Editing a nanobody against a DUF6759 protein

The surface this nanobody covered was a leucine-rich helical stretch, flanked by strands bearing valine, lysine and tyrosine, and by a loop presenting an arginine and a phenylalanine. It belonged to the target, a DUF6759 domain-containing protein from Weeksellaceae. All structures and binding effects were computed, not measured.

Target sequence: MKKYLFLTAAASLLSSCNMMNYGVYNRFPKYPSYPGNNNTSVTNTEQEYNELMKTYKPETEAVLNDLLNSTNPNALNTSLVVKNESSCNMVLTVSGNNGFKRIPIGTGKVGYAMLRKGIYTLSANVCRKVYRETMNVNTSQQITLSN

Starting nanobody: QVQLVETGGGLVQPGGSLRLSCTASGFPSSDSSMNWVRQAPGKGLEWLSGIYGSDGSTYYADSVKGRFTISRDNAKNTLYLQMNSLQPDDTAVYFCAKGSSDSFLFILLKAAFDYWGQGTQVTVSS

Predicted structure:
Amino acid sequence: MKKYLFLTAAASLLSSCNMMNYGVYNRFPKYPSYPGNNNTSVTNTEQEYNELMKTYKPETEAVLNDLLNSTNPNALNTSLVVKNESSCNMVLTVSGNNGFKRIPIGTGKVGYAMLRKGIYTLSANVCRKVYRETMNVNTSQQITLSN
Amino acid sequence: QVQLVETGGGLVQPGGSLRLSCTASGFPSSDSSMNWVRQAPGKGLEWLSGIYGSDGSTYYADSVKGRFTISRDNAKNTLYLQMNSLQPDDTAVYFCAKGSSDSFLFILLKAAFDYWGQGTQVTVSS
């Protein structure tokens, strides 16, 4: 009994953890939000966040299934998951040749979307600071933004 | 010491109903997200439904919304999935899975559920 329960639980946990091992370094890297520290766009960001929240439809089911099944190299789409550890609401803009999305992310909350694989520039105002990063989204990207 | 045990699978005709149970031990199910996930033959995992511990909010995949109902009996530490209007495409192994957090959004940060049951087979065939 005990040994079979360990094997079952360990296999499930190891399988889940092992399938996500390649994403561990990218799950929660903290990206600096410089330059532009002195910009006064916080009020505009809050207005943009509030307007987007009125119509925002998160892709929850699709993202959960992408995370559950590990990255499929033949799949055309993958997930982006962003934790907002800052003290401000934000709007993450994801822009590339293969797509464009604006993701409203409340303080302490998680934003997410499905993206067609490709190169994207991610940008946001994070509590008066500017985040901007270009990345190749070929597998699920899980990042943390903070101030 | 965390254990999840599914029961209630079996053979059913199209249009029929089944109720799956998942008994949890080693943790209060009210403190974690509890989920149903299935795997059809030759296919990947498909999340079906979840219930969150702190407020009991329920969520459903579009493919099962209106046909499946998740519920929880905290006194028995047991999760249920009532499945109605079953179709052959619902044939799969059904797993009970525990998230690492009582928040639905934090499950996405973990990318996986941390404990799984052994699964129970559901076969829908005429």

Numbering runs sequentially along each chain and follows no antibody scheme. The starting binder met the helical stretch with its framework, while its third complementarity-determining loop, CDR3, spanned helix, strands and loop. Each mutant was built from the best design so far, the incumbent, and its edits were carried forward only if it ranked higher.

1. The first mutant combined K110L and D114E in CDR3. Binder K110 had made a backbone hydrogen bond with target R27, while D114 had no lasting partner. The variant's predicted affinity was maintained. Neither new residue held on to the target, and binder L108 left target L67 as the pose shifted, so the R27 bond appeared dispensable in this setting.

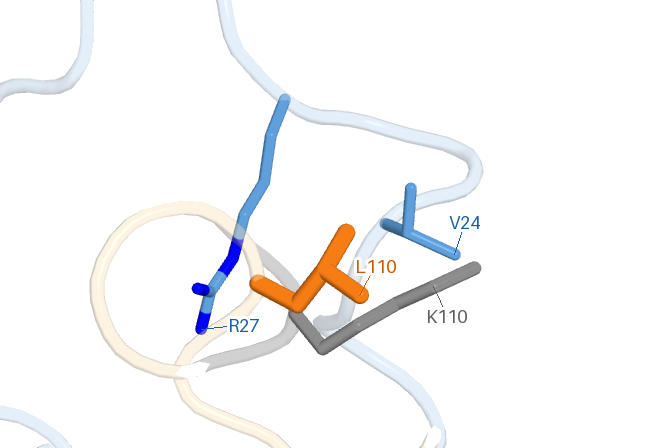
K110L near target V24 and R27, with the old binder overlaid on the new pose, the old side chain gray, the new one orange and target residues blue. Here and below, any dashes link polar atoms that lie close in one sampled model; only those that persist from model to model count as bonds in the text.

2. D114L replaced that unengaged aspartate with a hydrophobic side chain. Edited this way, the binder was predicted to bind just as strongly. The leucine found no partner either. Binder L45 gained target L68, while L105 and L109 gave up some packing, changes that may have offset each other.

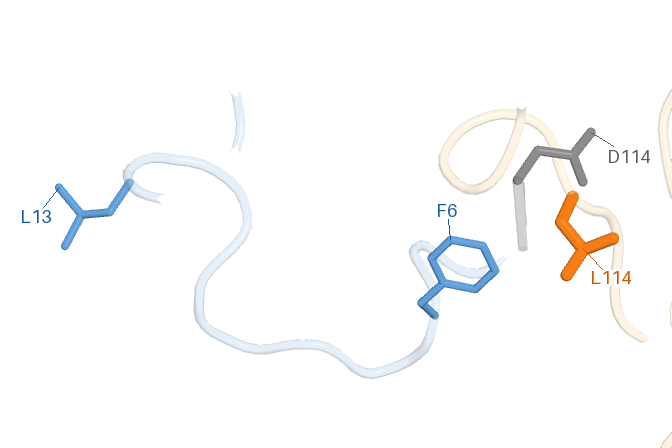
D114L, with target F6 and L13.

3. F104Y added a hydroxyl to a CDR3 ring that had rested against target T60 and L64. This mutant matched the incumbent in modelled binding. The tyrosine lay against target K109 instead, and binder I107 took over contact with target L64, perhaps compensating for the ring's departure.

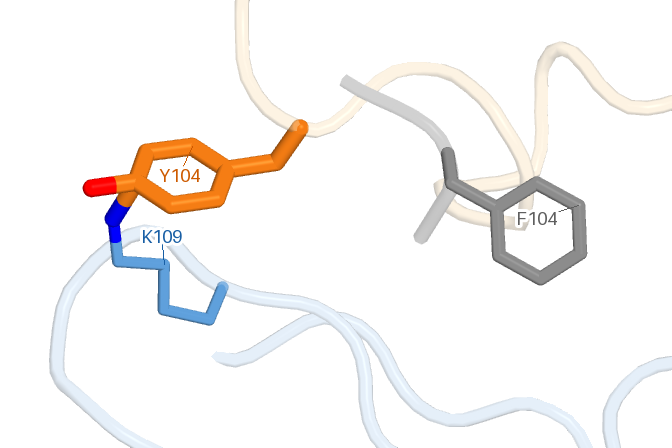
F104Y and target K109, with the old binder overlaid on the new pose.

4. L108F enlarged a CDR3 leucine that had nestled among target L64, L67 and Y112. Computed binding remained comparable. The phenylalanine made no persistent contact and its neighbours lost packing on the strands, although binder F113 gained target L64. The contacts did not explain why this cost so little.

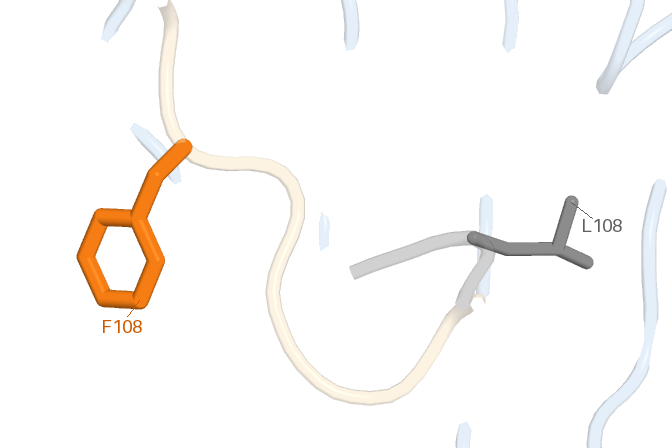
L108F, with the old binder overlaid on the new pose.

5. F106K and A112L came together in CDR3, where F106 had only grazed target K83 and A112 had no stable contact. With these edits, predicted affinity rose, and the mutant became the incumbent. Binder L112 reached target L67 and L68, K106 stayed free, and binder L108 traded its contact with target L67 for a backbone hydrogen bond to R27. Burying a leucine against other leucines was a plausible source of the gain, but neither edit was tested alone.

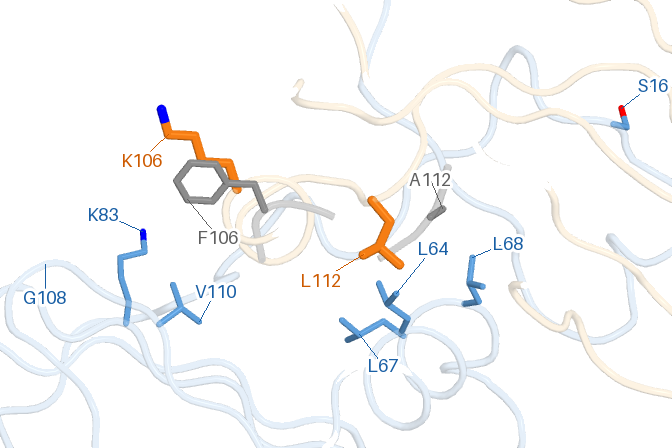
A112L and F106K, with target residues including L64, L67, L68 and K83.

6. L108V and L112V shortened two binder leucines. The first had touched target L64 and Y112 and bonded to R27, and the second had covered L67 and L68. The variant was expected to fall short of the incumbent. Binder V108 met target V81 and Y112, but V112 lost hold of the helix, and binder K110 let go of target R27. Valine probably lacked the reach at one or both positions.

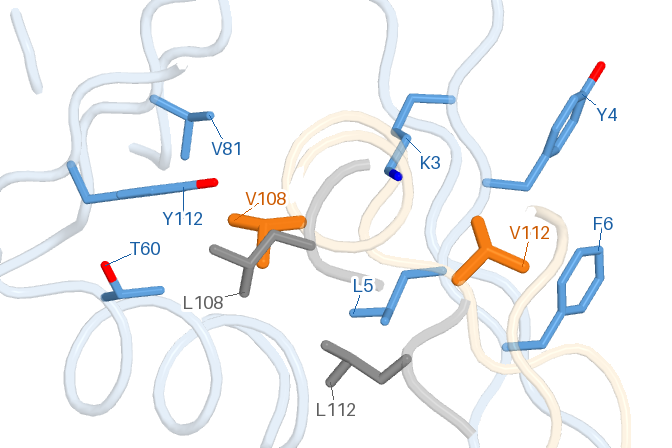
L108V and L112V, with target residues including T60, V81 and Y112.

7. L109F and F113I changed CDR3 residues that had sat against target F28, K83 and V110, and against target L68, respectively. The variant's predicted affinity decreased sharply. Binder F109 exchanged target F28 for V81, I113 only brushed target L68, and the backbone bonds to target R27 vanished. Both positions stayed hydrophobic, which suggested that shape mattered, though the blame could not be divided.

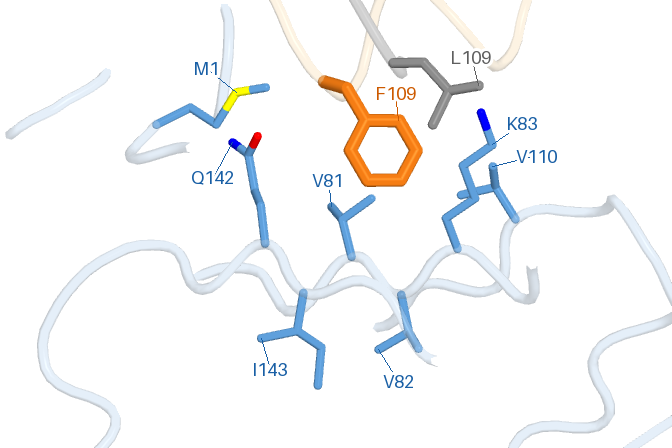
L109F, with target residues including V81, K83 and V110.

8. F104Y returned alongside D114E. Binder F104 had leaned on target T60 and L64, while D114 was unengaged. So edited, the binder was predicted to bind less strongly. Neither replacement kept a contact, and binder K110 lost its bond to target R27. Each edit had been tolerated earlier, so either their pairing or the altered CDR3 background may have mattered.

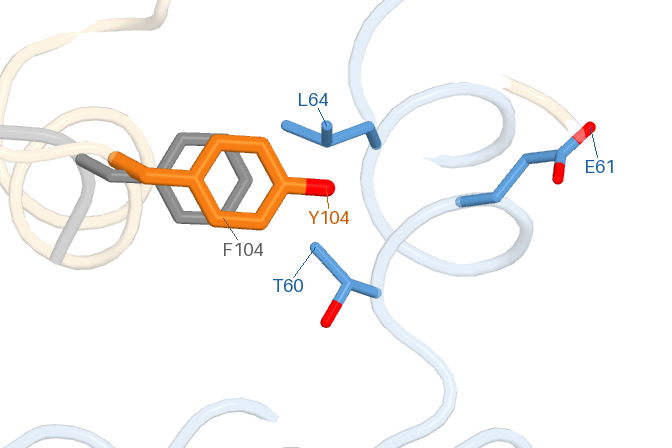
F104Y, with target T60, E61 and L64.

9. K110M and D114W replaced the binder lysine that bonded to target R27 and the free aspartate. This mutant underperformed the incumbent in modelled binding. The bonds to R27 disappeared, and binder W114 settled on target L68 while binder L112 lost both L67 and L68. The tryptophan may have displaced useful packing to make its own.

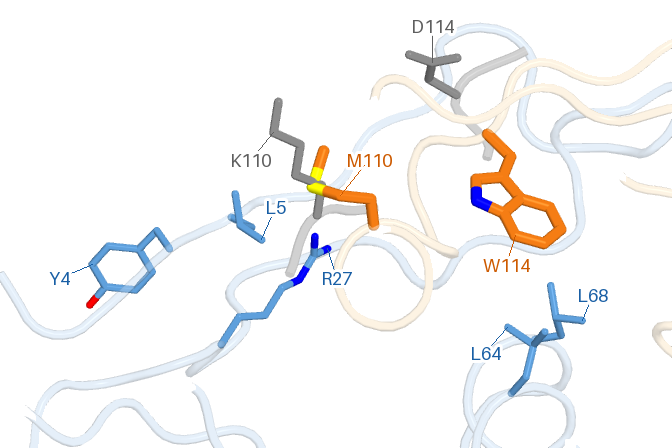
K110M and D114W, with target residues including R27, L64 and L68.

10. F104H and A111Y altered the binder ring lying on target T60 and L64 and a CDR3 alanine that now skimmed target R27. Computed binding deteriorated. The histidine made only glancing contact with target K109, as did the tyrosine with target M1, and binder L109 came away from target F28 and K83. A more polar ring, added bulk or both could have unseated the loop.

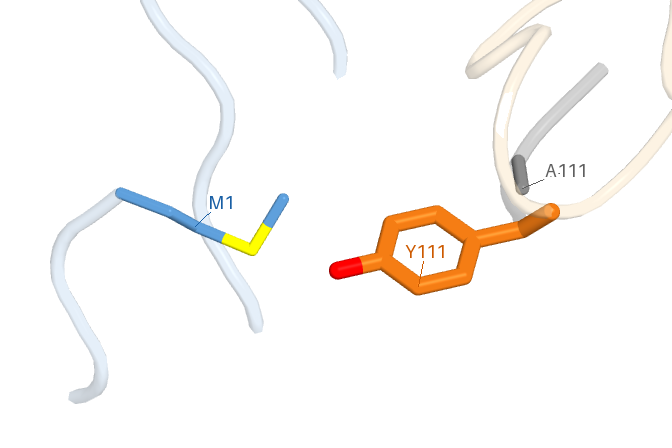
A111Y and target M1, with the old binder overlaid on the new pose.

11. S29I changed a serine in the binder's CDR1 loop that had no regular contact with the target. Predicted affinity held steady. The isoleucine was equally unengaged, presumably because this position lay outside the interface.

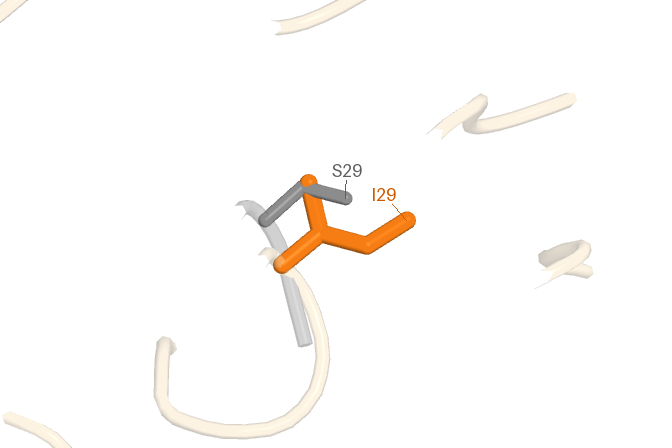
Close-up of S29I.

12. A111W put the largest side chain in place of the binder alanine at the edge of target R27. Given this edit, the variant was expected to trail the incumbent. The tryptophan gained no lasting contact, and binder L108 and K110 lost their backbone bonds to R27. Together with the tyrosine mutant, this suggested that the position had little room for a large ring.

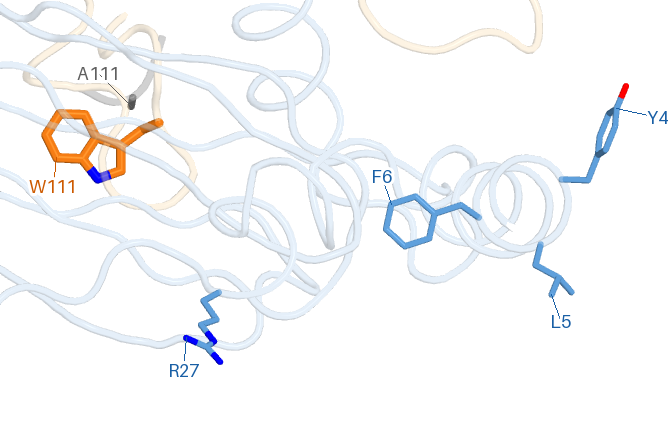
A111W, with target Y4, L5, F6 and R27.

13. L109V trimmed the binder leucine that bridged target F28, K83 and V110. The variant's predicted affinity decreased. Valine kept the strand contacts but missed F28, and the backbone bonds to neighbouring target R27 went too. Leucine's extra length likely helped CDR3 engage the target's strands and loop at once.

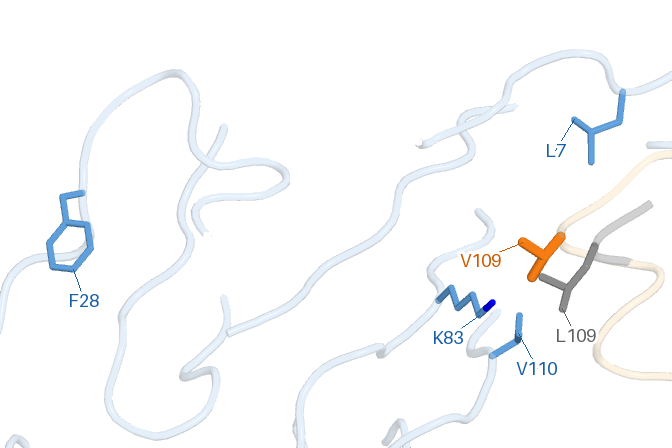
L109V, with target L7, F28, K83 and V110.

14. D114W was next made alone, at the binder aspartate that lacked a partner. With this edit, the binder was predicted to bind less strongly. The tryptophan scarcely reached target L68, binder L112 lost target L67, and the bonds to target R27 broke. Since leucine had been tolerated here in the starting design, bulk seemed a likelier cause than loss of charge.

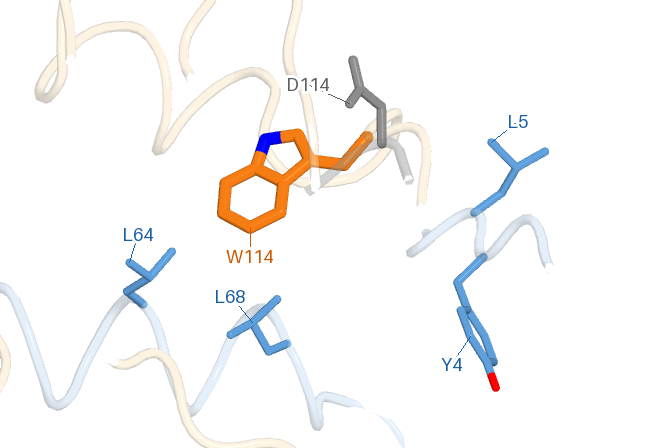
D114W, with target Y4, L5, L64 and L68.

15. S103D placed a negative charge at a CDR3 serine that had no settled contact with the target. Computed binding improved, and this mutant became the incumbent. The pose shifted, but the aspartate found no partner either, so the contacts did not explain the gain. Effects on loop shape or long-range attraction to the target's basic residues were possibilities.

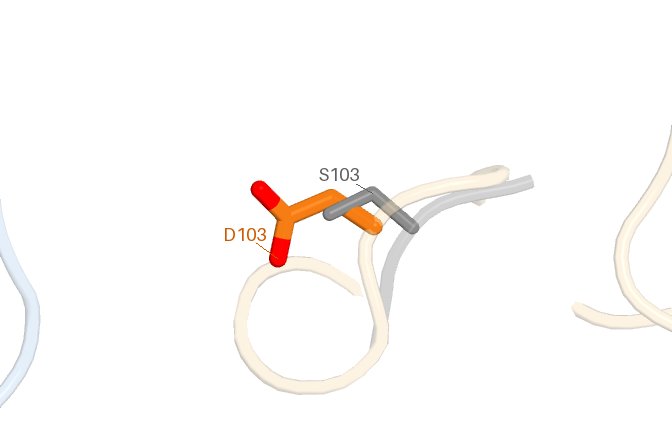
Close-up of S103D.

16. L109D put an acid in place of the binder leucine lying against target F28, K83 and V110. With this edit, predicted affinity fell. The aspartate formed a salt bridge with K83 and still touched V110, but lost F28. The ion pair probably could not repay the lost hydrophobic packing and the cost of stripping water from a charge.

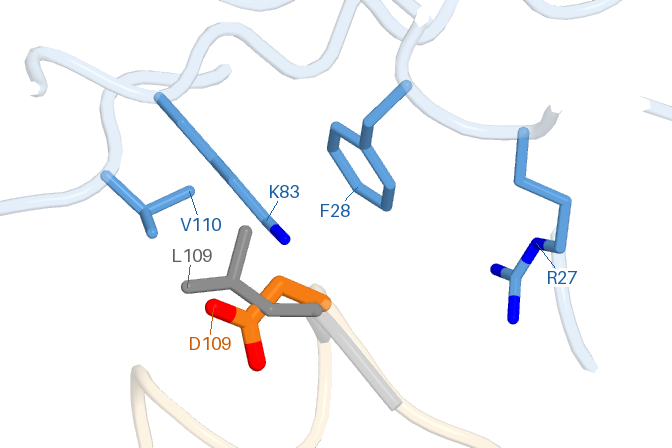
L109D, with target R27, F28, K83 and V110.

The best design overall was mutant 15, carrying S103D, F106K and A112L. Its predicted binding ranked far above that of the start, and its interface was modelled with moderate confidence.

Final sequence: QVQLVETGGGLVQPGGSLRLSCTASGFPSSDSSMNWVRQAPGKGLEWLSGIYGSDGSTYYADSVKGRFTISRDNAKNTLYLQMNSLQPDDTAVYFCAKGSSDDFLKILLKALFDYWGQGTQVTVSS

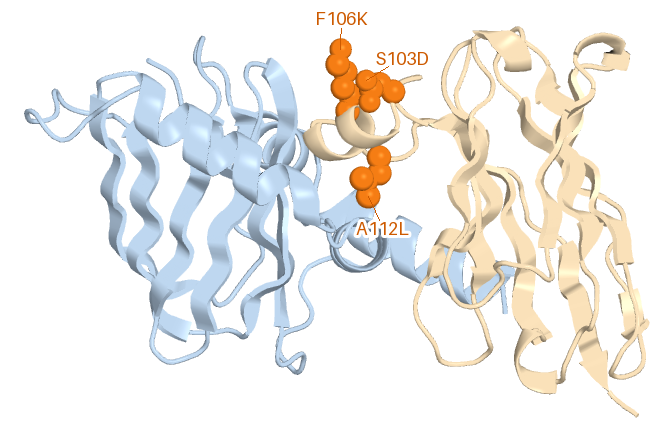
The final complex, with the target pale blue, the binder pale orange and the side chains that differ from the start as orange spheres.

Against this target, the predictions favored hydrophobic cover for the helical stretch. Binder F104 lay on target T60 and L64, binder L112 spanned target L64, L67 and L68, and binder F113 and W116 covered target L68. The unedited framework added packing from W47 and A61, with backbone hydrogen bonds from binder L45, W47 and D62 to target N69, N65 and E61, respectively. Across the strands and loop, binder L105 and L108 met target Y112, and position 109 did best as a leucine, the only residue tried there that reached target F28. The predictions also favored aspartate at binder position 103 and a small residue at 111, while lysine at 106 was only assessed together with L112.

The binder changes to avoid were shorter or charged residues at 109, large aromatics at 111, tryptophan at 114, paired valines at 108 and 112, and above all L109F with F113I. More polar rings at 104 brought no predicted benefit. Most lower-ranked mutants lost backbone bonding between target R27 and binder L108 or K110. That made it a useful warning sign, though an imperfect one, since mutant 1 lost it without a predicted penalty and mutant 16 ranked lower while keeping it.